The target was a Crp/Fnr family transcriptional regulator from Hyphomicrobiales, and the binder was a 92-residue minibinder.

Target sequence: MSLASDIAVLRRVPFFERFGDEHLRLLAFGGENQHHDAETTLFRVGDPTEGGLVILSGQVRLTDGSHEDEGERFKVGTLLGQRALLAQTKRRHTAIAVSRVEVLLIRRSLFVRMLSEFPDLAAQLYADMSDELRTLTGRASVVMSGRRQL
Starting binder sequence: MKKKKKDKFFKMALENFLEEARELFKEEKKMEKKKKKGKKKDDKDKKKRSKKYQKRFKKFVKTFDRLQDVLIALFKVSGDEIIEELIADFAD

Folding the sequences together gives this model.
Amino acid sequence: MSLASDIAVLRRVPFFERFGDEHLRLLAFGGENQHHDAETTLFRVGDPTEGGLVILSGQVRLTDGSHEDEGERFKVGTLLGQRALLAQTKRRHTAIAVSRVEVLLIRRSLFVRMLSEFPDLAAQLYADMSDELRTLTGRASVVMSGRRQL
Amino acid sequence: MKKKKKDKFFKMALENFLEEARELFKEEKKMEKKKKKGKKKDDKDKKKRSKKYQKRFKKFVKTFDRLQDVLIALFKVSGDEIIEELIADFAD
Repeated sequence: MSLASDIAVLRRVPFFERFGDEHLRLLAFGGENQHHDAETTLFRVGDPTEGGLVILSGQVRLTDGSHEDEGERFKVGTLLGQRALLAQTKRRHTAIAVSRVEVLLIRRSLFVRMLSEFPDLAAQLYADMSDELRTLTGRASVVMSGRRQL
Repeated sequence: MKKKKKDKFFKMALENFLEEARELFKEEKKMEKKKKKGKKKDDKDKKKRSKKYQKRFKKFVKTFDRLQDVLIALFKVSGDEIIEELIADFAD
């Protein structure tokens, strides 16, 4: 198993944009590598979350648990369960391996412990999430007002 | 003209939620002002800051989840494609 390869993938994850090498190394080292054959179900809608999954190789598709199309495929560098790293959530989709995949499970306990040791990183992450929420609520407000539908 | 009552109900729910989000932004601004007052940090302050951020992250996750739920409900009633695009940005 290549720790350097895993770190390189983690660096591509947008949620980890402001993370330094020390943080990514801690996540890659403390994370749990999992291998799944094609057609394996990784998690099901309604499952409680343990943390986030980073796709290290292969592709995963997300379904809503019905006969829906396979239109949403996700590739290397995708984090499934971004909010699950910070708090208890439930899976909103069923995840199925499209090919043979390797994923890194970053447990919530690992992520929370890392943030407790690096409060400046926690502050940066909080600011980034606040900006994202502000953007989403602003867009929702524009839709609600009907002034600019573009 | 058709689904005005259902649209109005979910729009009111979204407005109430957006006001909650604004309160969260006010608390964030207060946090930044305290940090800028620039007291020297020690281990006790580090631990207290860490616990405050953990609590705030939990509140953020709850806020994101509720916003996503309200938008999904509104999309089911309205079919609005702009709302559908908003939902897609919640890639969780």

Both the structures and the outcomes reported here were computed from models; no binding was measured.

The first candidate carried one change, Lys35→Gln, in helix 1 of the binder. In the starting design, which was the running best at this point, Lys35 made only slight contact with the target's Ala123. Predicted affinity stayed about the same, so the starting design was kept. Gln35 had no lasting contact with the target. A long polar side chain had replaced another at the edge of the interface, which probably explains why so little changed.

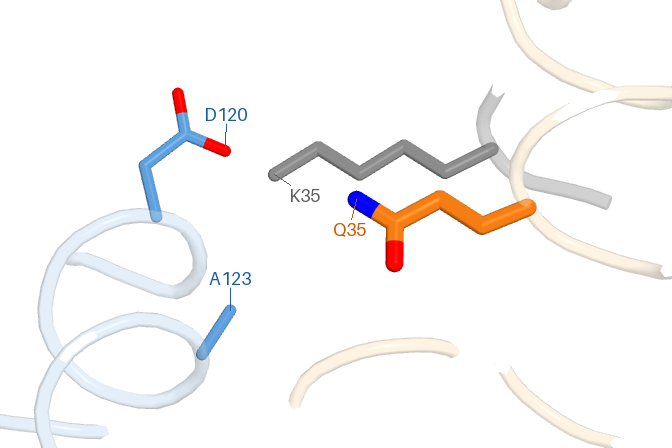
Close-up of Lys35→Gln, with the old side chain in gray, the new one in orange and the target's Asp120 and Ala123 in blue. Here and below, any dashes link polar atoms that lie close in one sampled model; a bond that most other predictions lack is treated as absent in the text.

The next candidate combined Phe25→Ser in helix 1 with Leu86→His in helix 3. Phe25 had packed against the target's Leu133 and Arg134, and Leu86 against Arg139 and Ala140. The candidate came out far behind in the prediction, and the running best stood. The model gave no dependable placement of this binder on the target, so new contacts cannot be described. Both changes replaced a nonpolar side chain with a more polar one, which probably weakened the packing, but the result does not show which mattered more.

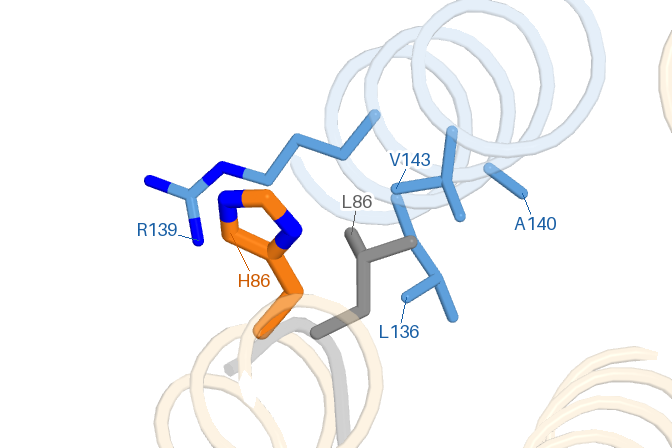
Close-up of Leu86→His near the target's Leu136, Arg139, Ala140 and Val143.

Leu74→Asn was then tried alone in helix 2. Leu74 had only grazed the target's Met144. The predicted effect was strongly negative, and the change was dropped. Again the complex could not be placed reliably. Asparagine is polar where leucine is oily, which may have been costly here, but so slight a contact with the target does not by itself account for so large a loss.

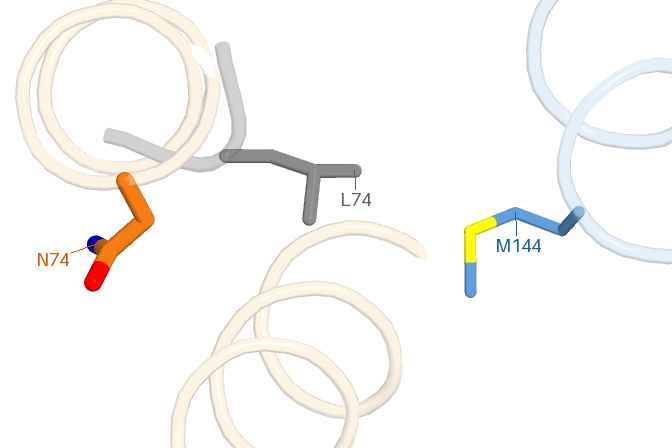
Close-up of Leu74→Asn, with the variant laid onto the running best's pose beside the target's Met144.

In helix 1, Leu18→Ala shortened a side chain that had packed against the target's Thr137 and Ser141. Predicted affinity was essentially unchanged, and leucine was retained. Ala18 made only a slight contact with Thr137, and Glu28 of the binder lost its hydrogen bond to Ser130. In partial exchange, the binder's Leu14 now packed on Ala140 and Glu28 on Ala127. These small gains may have offset the losses.

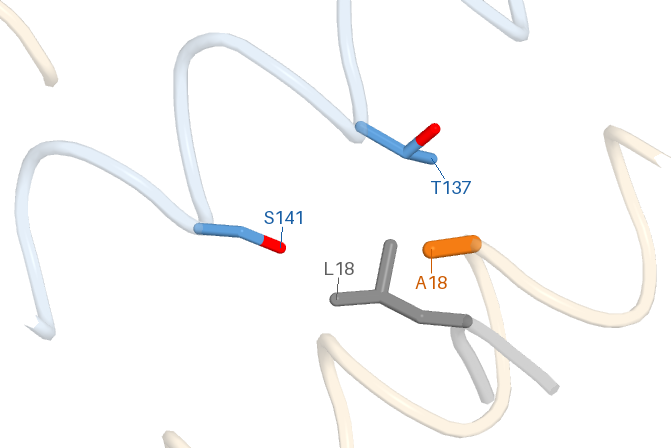
Close-up of Leu18→Ala beside the target's Thr137 and Ser141.

Two helix 2 positions changed together in the following candidate: Arg49→Thr and Val61→Gln. Arg49 had formed a salt bridge with the target's Asp120 and packed on Pro119, while Val61 had packed on Arg83 and Ala87. The pair was expected to hurt badly, and neither change was carried forward. No trustworthy pose remained from which to read new contacts. Threonine cannot replace arginine's positive charge, and glutamine is more polar than valine, so either change could have contributed; the pairing leaves their shares unknown.

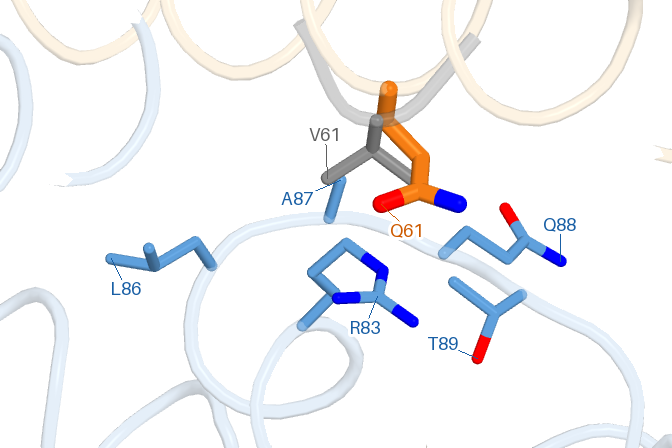
Close-up of Val61→Gln near the target's Arg83, Leu86, Ala87, Gln88 and Thr89.

Arg22→Lys was a conservative change in helix 1, where Arg22 had made a marginal contact with the target's Ser141. The candidate drew level with the running best in the prediction, which was left as it was. Lys22 kept no steady contact with the target. Both side chains are long and positively charged, a likely reason for the near-identical outcome.

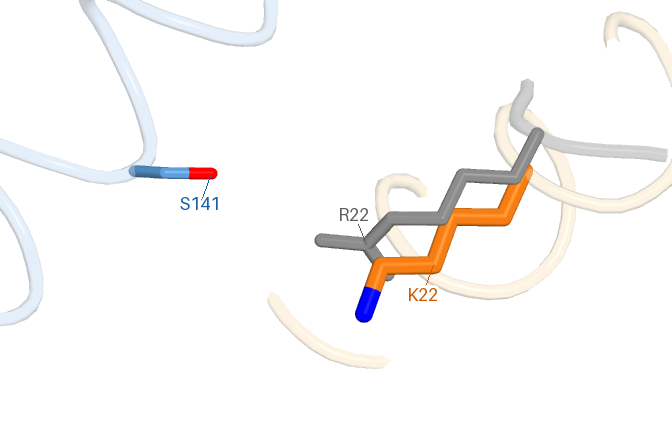
Close-up of Arg22→Lys beside the target's Ser141.

In helix 3, Glu85→Ile replaced an acidic residue that had lightly touched the target's Arg139. Predicted affinity decreased sharply, and glutamate was kept. The model did not settle on a credible complex. Isoleucine has no negative charge to offer the nearby arginine, which probably contributed, although the original contact was slight for so large an effect.

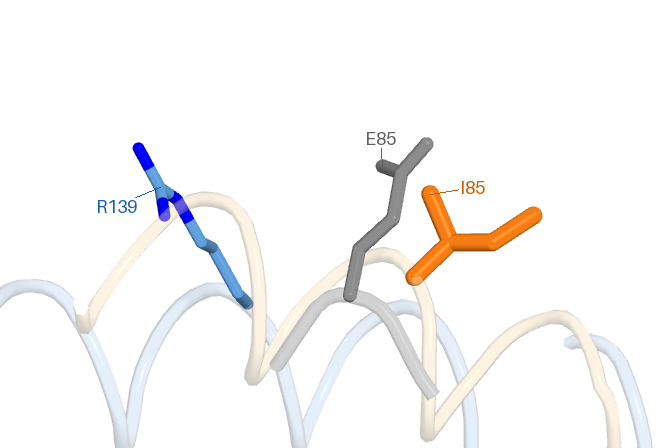
Close-up of Glu85→Ile beside the target's Arg139.

Phe57→Gln altered a broad contact in the middle of helix 2. The phenylalanine had packed against six of the target's residues: Leu86, Leu115, Ala122, Leu125, Tyr126 and Met129. The candidate came out behind in the prediction, and Phe57 stayed. Gln57 still packed on Leu86, Tyr126 and Met129, and its side chain hydrogen-bonded to the backbone of Ala122, but it no longer reached Leu115 or Leu125. A new salt bridge between the binder's Lys47 and the target's Glu117 did not make up the difference. The likely reason is that this largely nonpolar surface suited a large aromatic ring better than a polar side chain.

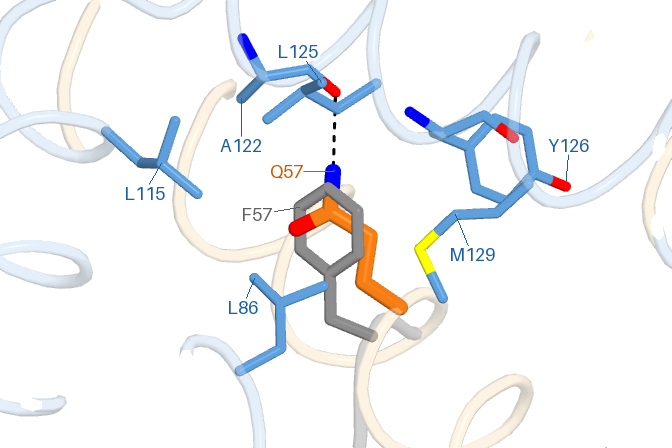
Close-up of Phe57→Gln among the target's Leu86, Leu115, Ala122, Leu125, Tyr126 and Met129.

Lys11→Tyr placed an aromatic residue near the start of helix 1, where Lys11 had packed on the target's Met144. There was no clear predicted gain or loss, and lysine was retained. Tyr11 also packed on Met144, and the binder's Leu18 gained contact with Ala140. Preservation of the main contact probably explains the similar result.

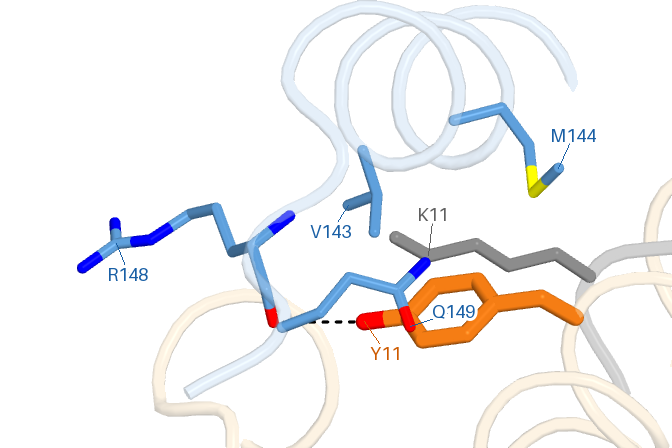
Close-up of Lys11→Tyr near the target's Val143, Met144, Arg148 and Gln149.

Another paired candidate joined Leu18→Ile in helix 1 to Lys41→Tyr in a loop. Leu18 had packed on the target's Thr137 and Ser141, and Lys41 had formed a salt bridge with Asp120. Together the changes were predicted to be nearly neutral, and the running best remained in place. Ile18 kept both contacts of the leucine, whereas Tyr41 had no steady partner on the target. The two side chains at position 18 are alike in size and polarity, which fits that part of the result. The salt bridge at position 41 may have added little, though a compensating effect between the two changes cannot be excluded.

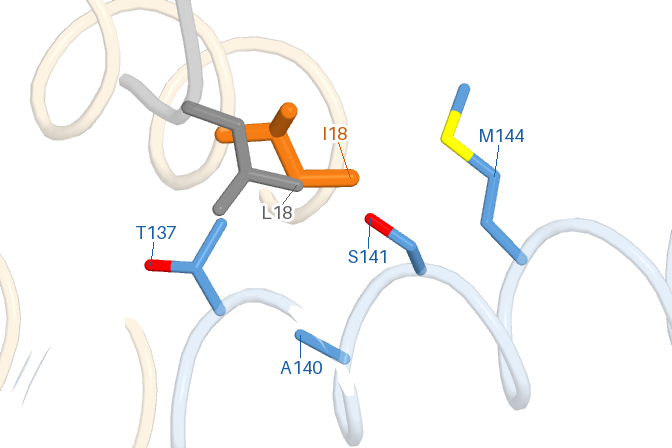
Close-up of Leu18→Ile beside the target's Thr137, Ala140, Ser141 and Met144.

Phe64→Met, in helix 2, replaced a ring that had packed against the target's Arg83, Glu132, Leu133 and Leu136. Predicted affinity increased, and this candidate became the running best. Met64 itself touched fewer residues, keeping Arg83 and Leu133. Farther away, the binder's Asp7 formed a salt bridge with Arg147, and Phe10 packed on Val143 and Arg147. The slimmer, still nonpolar methionine may have let the start of helix 1 sit closer to the target, since the contacts at position 64 alone do not explain the gain.

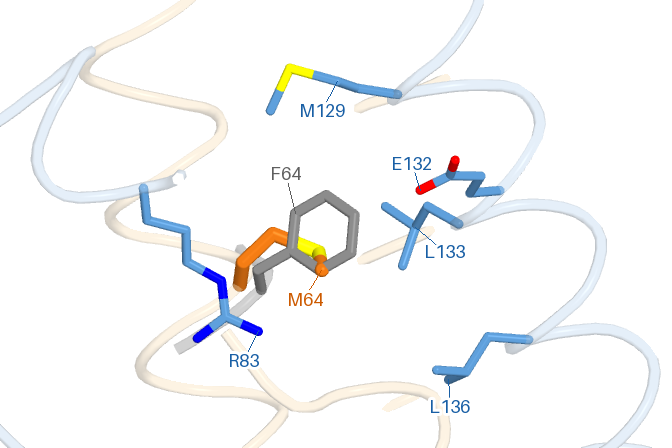
Close-up of Phe64→Met near the target's Arg83, Met129, Glu132, Leu133 and Leu136.

With Met64 in place, Glu28→Phe was tested in helix 1. Glu28 had hydrogen-bonded to the target's Tyr126 and Ser130, packed on Tyr126 and formed a salt bridge with Arg134. The change was expected to hurt, and glutamate was kept. Phe28 packed on Tyr126, Ala127 and Ser130, but the hydrogen bonds and the salt bridge were gone. Nonpolar contact apparently could not repay the loss of a negative charge facing Arg134.

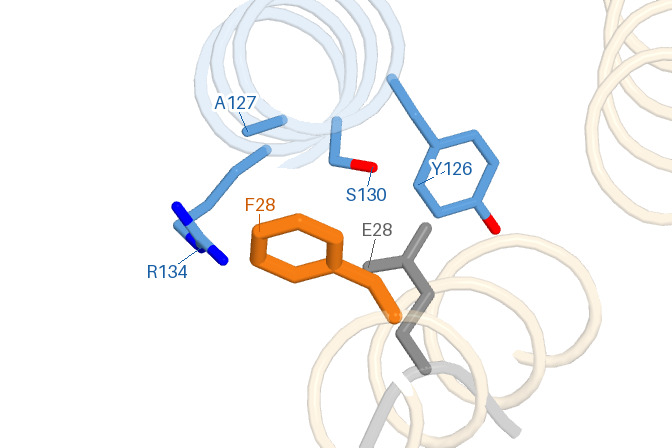
Close-up of Glu28→Phe near the target's Tyr126, Ala127, Ser130 and Arg134.

Arg56→Tyr changed a helix 2 residue that had packed on the target's Tyr126. The predicted effect was negative, and arginine stayed. This was not obvious from the new side chain, which still packed on Tyr126 and added a hydrogen bond to Ser130. Elsewhere, however, the binder's Phe10 lost its contacts with Val143 and Arg147, and Leu14 lost contact with Val143. Those distant losses may explain the decline; the contacts at position 56 do not.

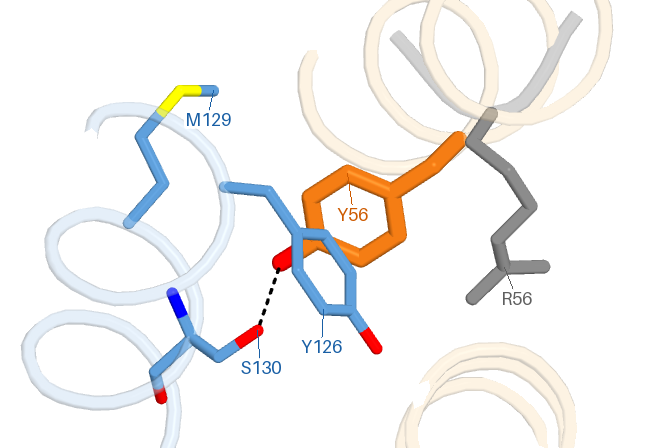
Close-up of Arg56→Tyr beside the target's Tyr126, Met129 and Ser130.

Toward the end of helix 2, Ile72→Val trimmed a side chain that had just brushed the target's Arg92. The prediction showed no meaningful difference, and isoleucine was kept. Val72 had no steady contact, and the binder's Asp92 no longer packed on Arg83. Because both side chains are nonpolar and the original contact was weak, a small effect was reasonable.

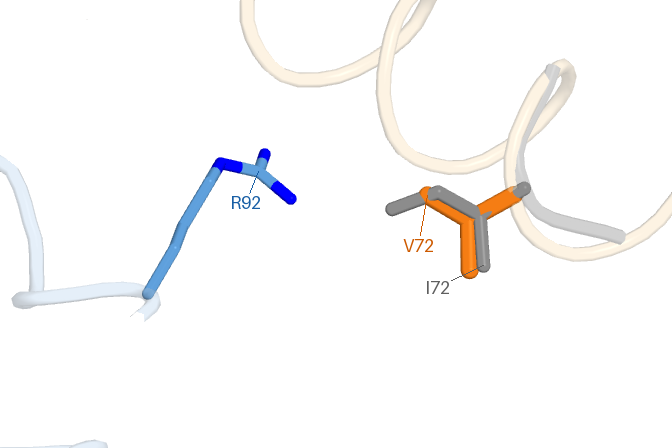
Close-up of Ile72→Val near the target's Arg92.

Phe25→Met and Glu28→Leu were then made together in helix 1. Phe25 had packed on the target's Leu133 and Arg134; Glu28 had its hydrogen bonds to Tyr126 and Ser130 and its salt bridge with Arg134. Predicted affinity decreased, and both original residues were kept. Met25 held on to Leu133 and Arg134 and added Thr137, while Leu28 packed on Tyr126 and Ser130 without any polar bond. The lost charge at position 28 is a plausible cause, in keeping with the result for Phe28, but the pair does not isolate it.

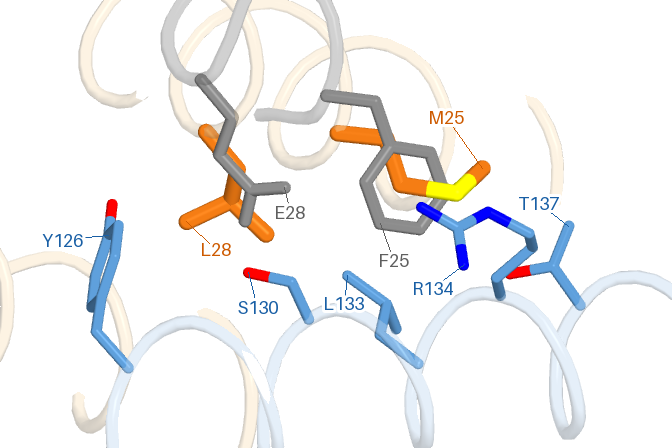
Close-up of Phe25→Met and Glu28→Leu near the target's Tyr126, Ser130, Leu133, Arg134 and Thr137.

Gln68→Ile, in helix 2, removed a polar side chain that had hydrogen-bonded to the target's Arg83 and Arg92 and packed on Arg92. The candidate fell behind in the prediction, and glutamine was retained. Ile68 still packed on Arg92 but formed no hydrogen bond to either arginine. The likely reason is that an oily side chain could not satisfy these charged, polar partners.

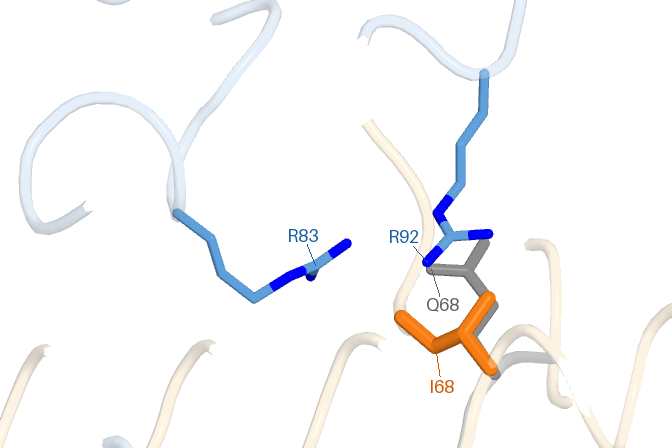
Close-up of Gln68→Ile beside the target's Arg83 and Arg92.

A further pair joined Phe25→Leu in helix 1 to Asp92→Ile at the binder's last residue. Phe25 had packed on the target's Leu133 and Arg134. Asp92 had packed on Gly81, Gln82 and Arg83, with side-chain hydrogen bonds to the backbone of Gln82 and Arg83 and a backbone-to-backbone hydrogen bond with Gly81. The combination came out ahead in the prediction, and both changes entered the running best. Leu25 kept Leu133 and Arg134 and added Ser130. Ile92 packed on Leu62, Phe74 and Leu80 while keeping the backbone bond with Gly81. An oily side chain suits that nonpolar group, which may have helped, but the separate contributions are unknown.

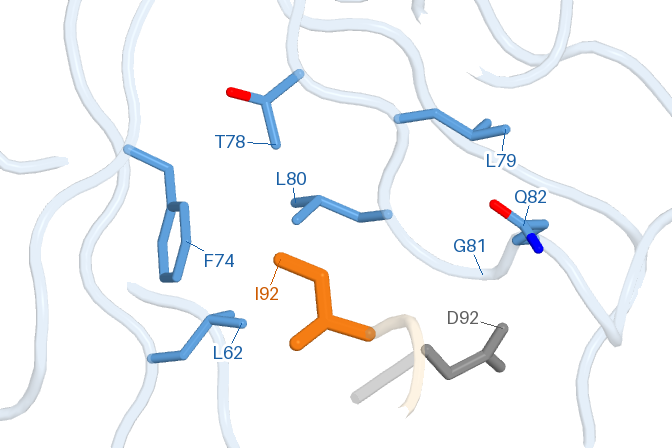
Close-up of Asp92→Ile among the target's Leu62, Phe74, Thr78, Leu79, Leu80, Gly81 and Gln82.

Leu67→Val was tried in helix 2, where Leu67 had touched the target's Leu133 only lightly. Predicted affinity decreased, and leucine was kept. Val67 made no steady contact, and the binder's Leu18 lost its packing on Ser141 and Met144. The smaller side chain may have shifted helix 1 slightly, but the contacts give no firm explanation.

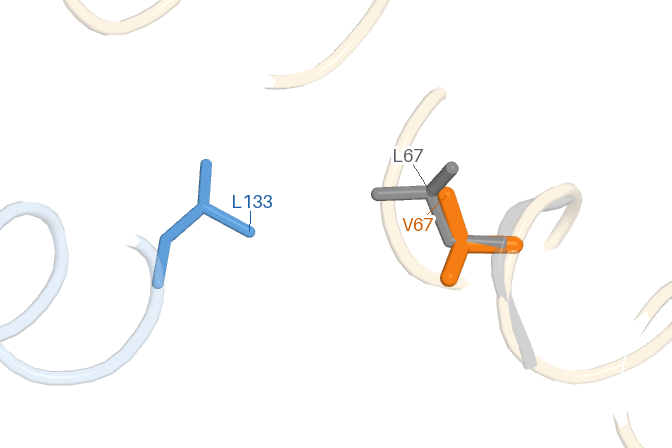
Close-up of Leu67→Val beside the target's Leu133.

The overall best was therefore the design carrying Phe25→Leu, Phe64→Met and Asp92→Ile, and its predicted affinity was far higher than that of the starting design.

Final binder sequence: MKKKKKDKFFKMALENFLEEARELLKEEKKMEKKKKKGKKKDDKDKKKRSKKYQKRFKKFVKTMDRLQDVLIALFKVSGDEIIEELIADFAI

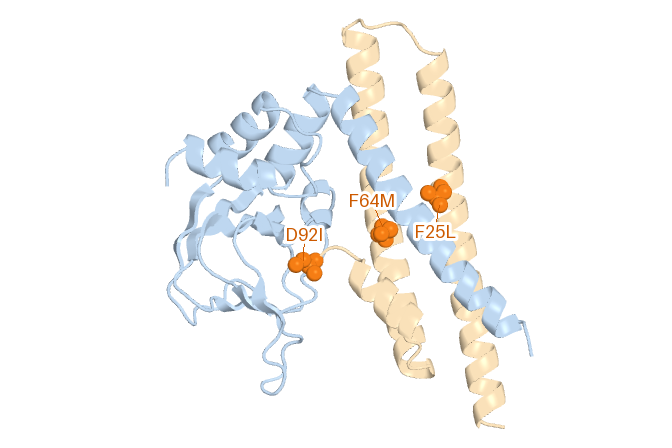
The whole final complex, with the target in pale blue, the binder in pale orange and the side chains that differ from the start shown as orange spheres.

Taken together, the predictions favored a binder that matched both the oily and the charged parts of this target. In the middle of helix 2, position 57 called for a large aromatic side chain against Leu86, Leu115, Ala122, Leu125, Tyr126 and Met129; glutamine was a poor substitute. Position 64 favored methionine over phenylalanine, so more bulk was not always better. Position 25 appeared to suit a nonpolar side chain facing Leu133 and Arg134, with leucine in the best design, although every change there was tested alongside another. Isoleucine at position 92 fitted the pocket of Leu62, Phe74 and Leu80, with the same reservation.

The target's arginines called for acidic or polar partners. Glutamate was favored at position 28, opposite Arg134, and at position 85, near Arg139; glutamine was favored at position 68, where it met Arg83 and Arg92. Putting oily side chains at these three positions was predicted to cost affinity. Arginine was also preferred to tyrosine at position 56, for reasons the contacts left unclear. Arg49, facing Asp120, and Val61, near Arg83 and Ala87, were worth keeping as a pair, since their joint replacement was strongly unfavorable.

Leu67 and Leu74 were best left alone despite their slight contact with the target. By contrast, the single changes tried at positions 11, 18, 22, 35 and 72 made little predicted difference, leaving some freedom there. Position 41 may be similarly tolerant, but it was changed only together with position 18.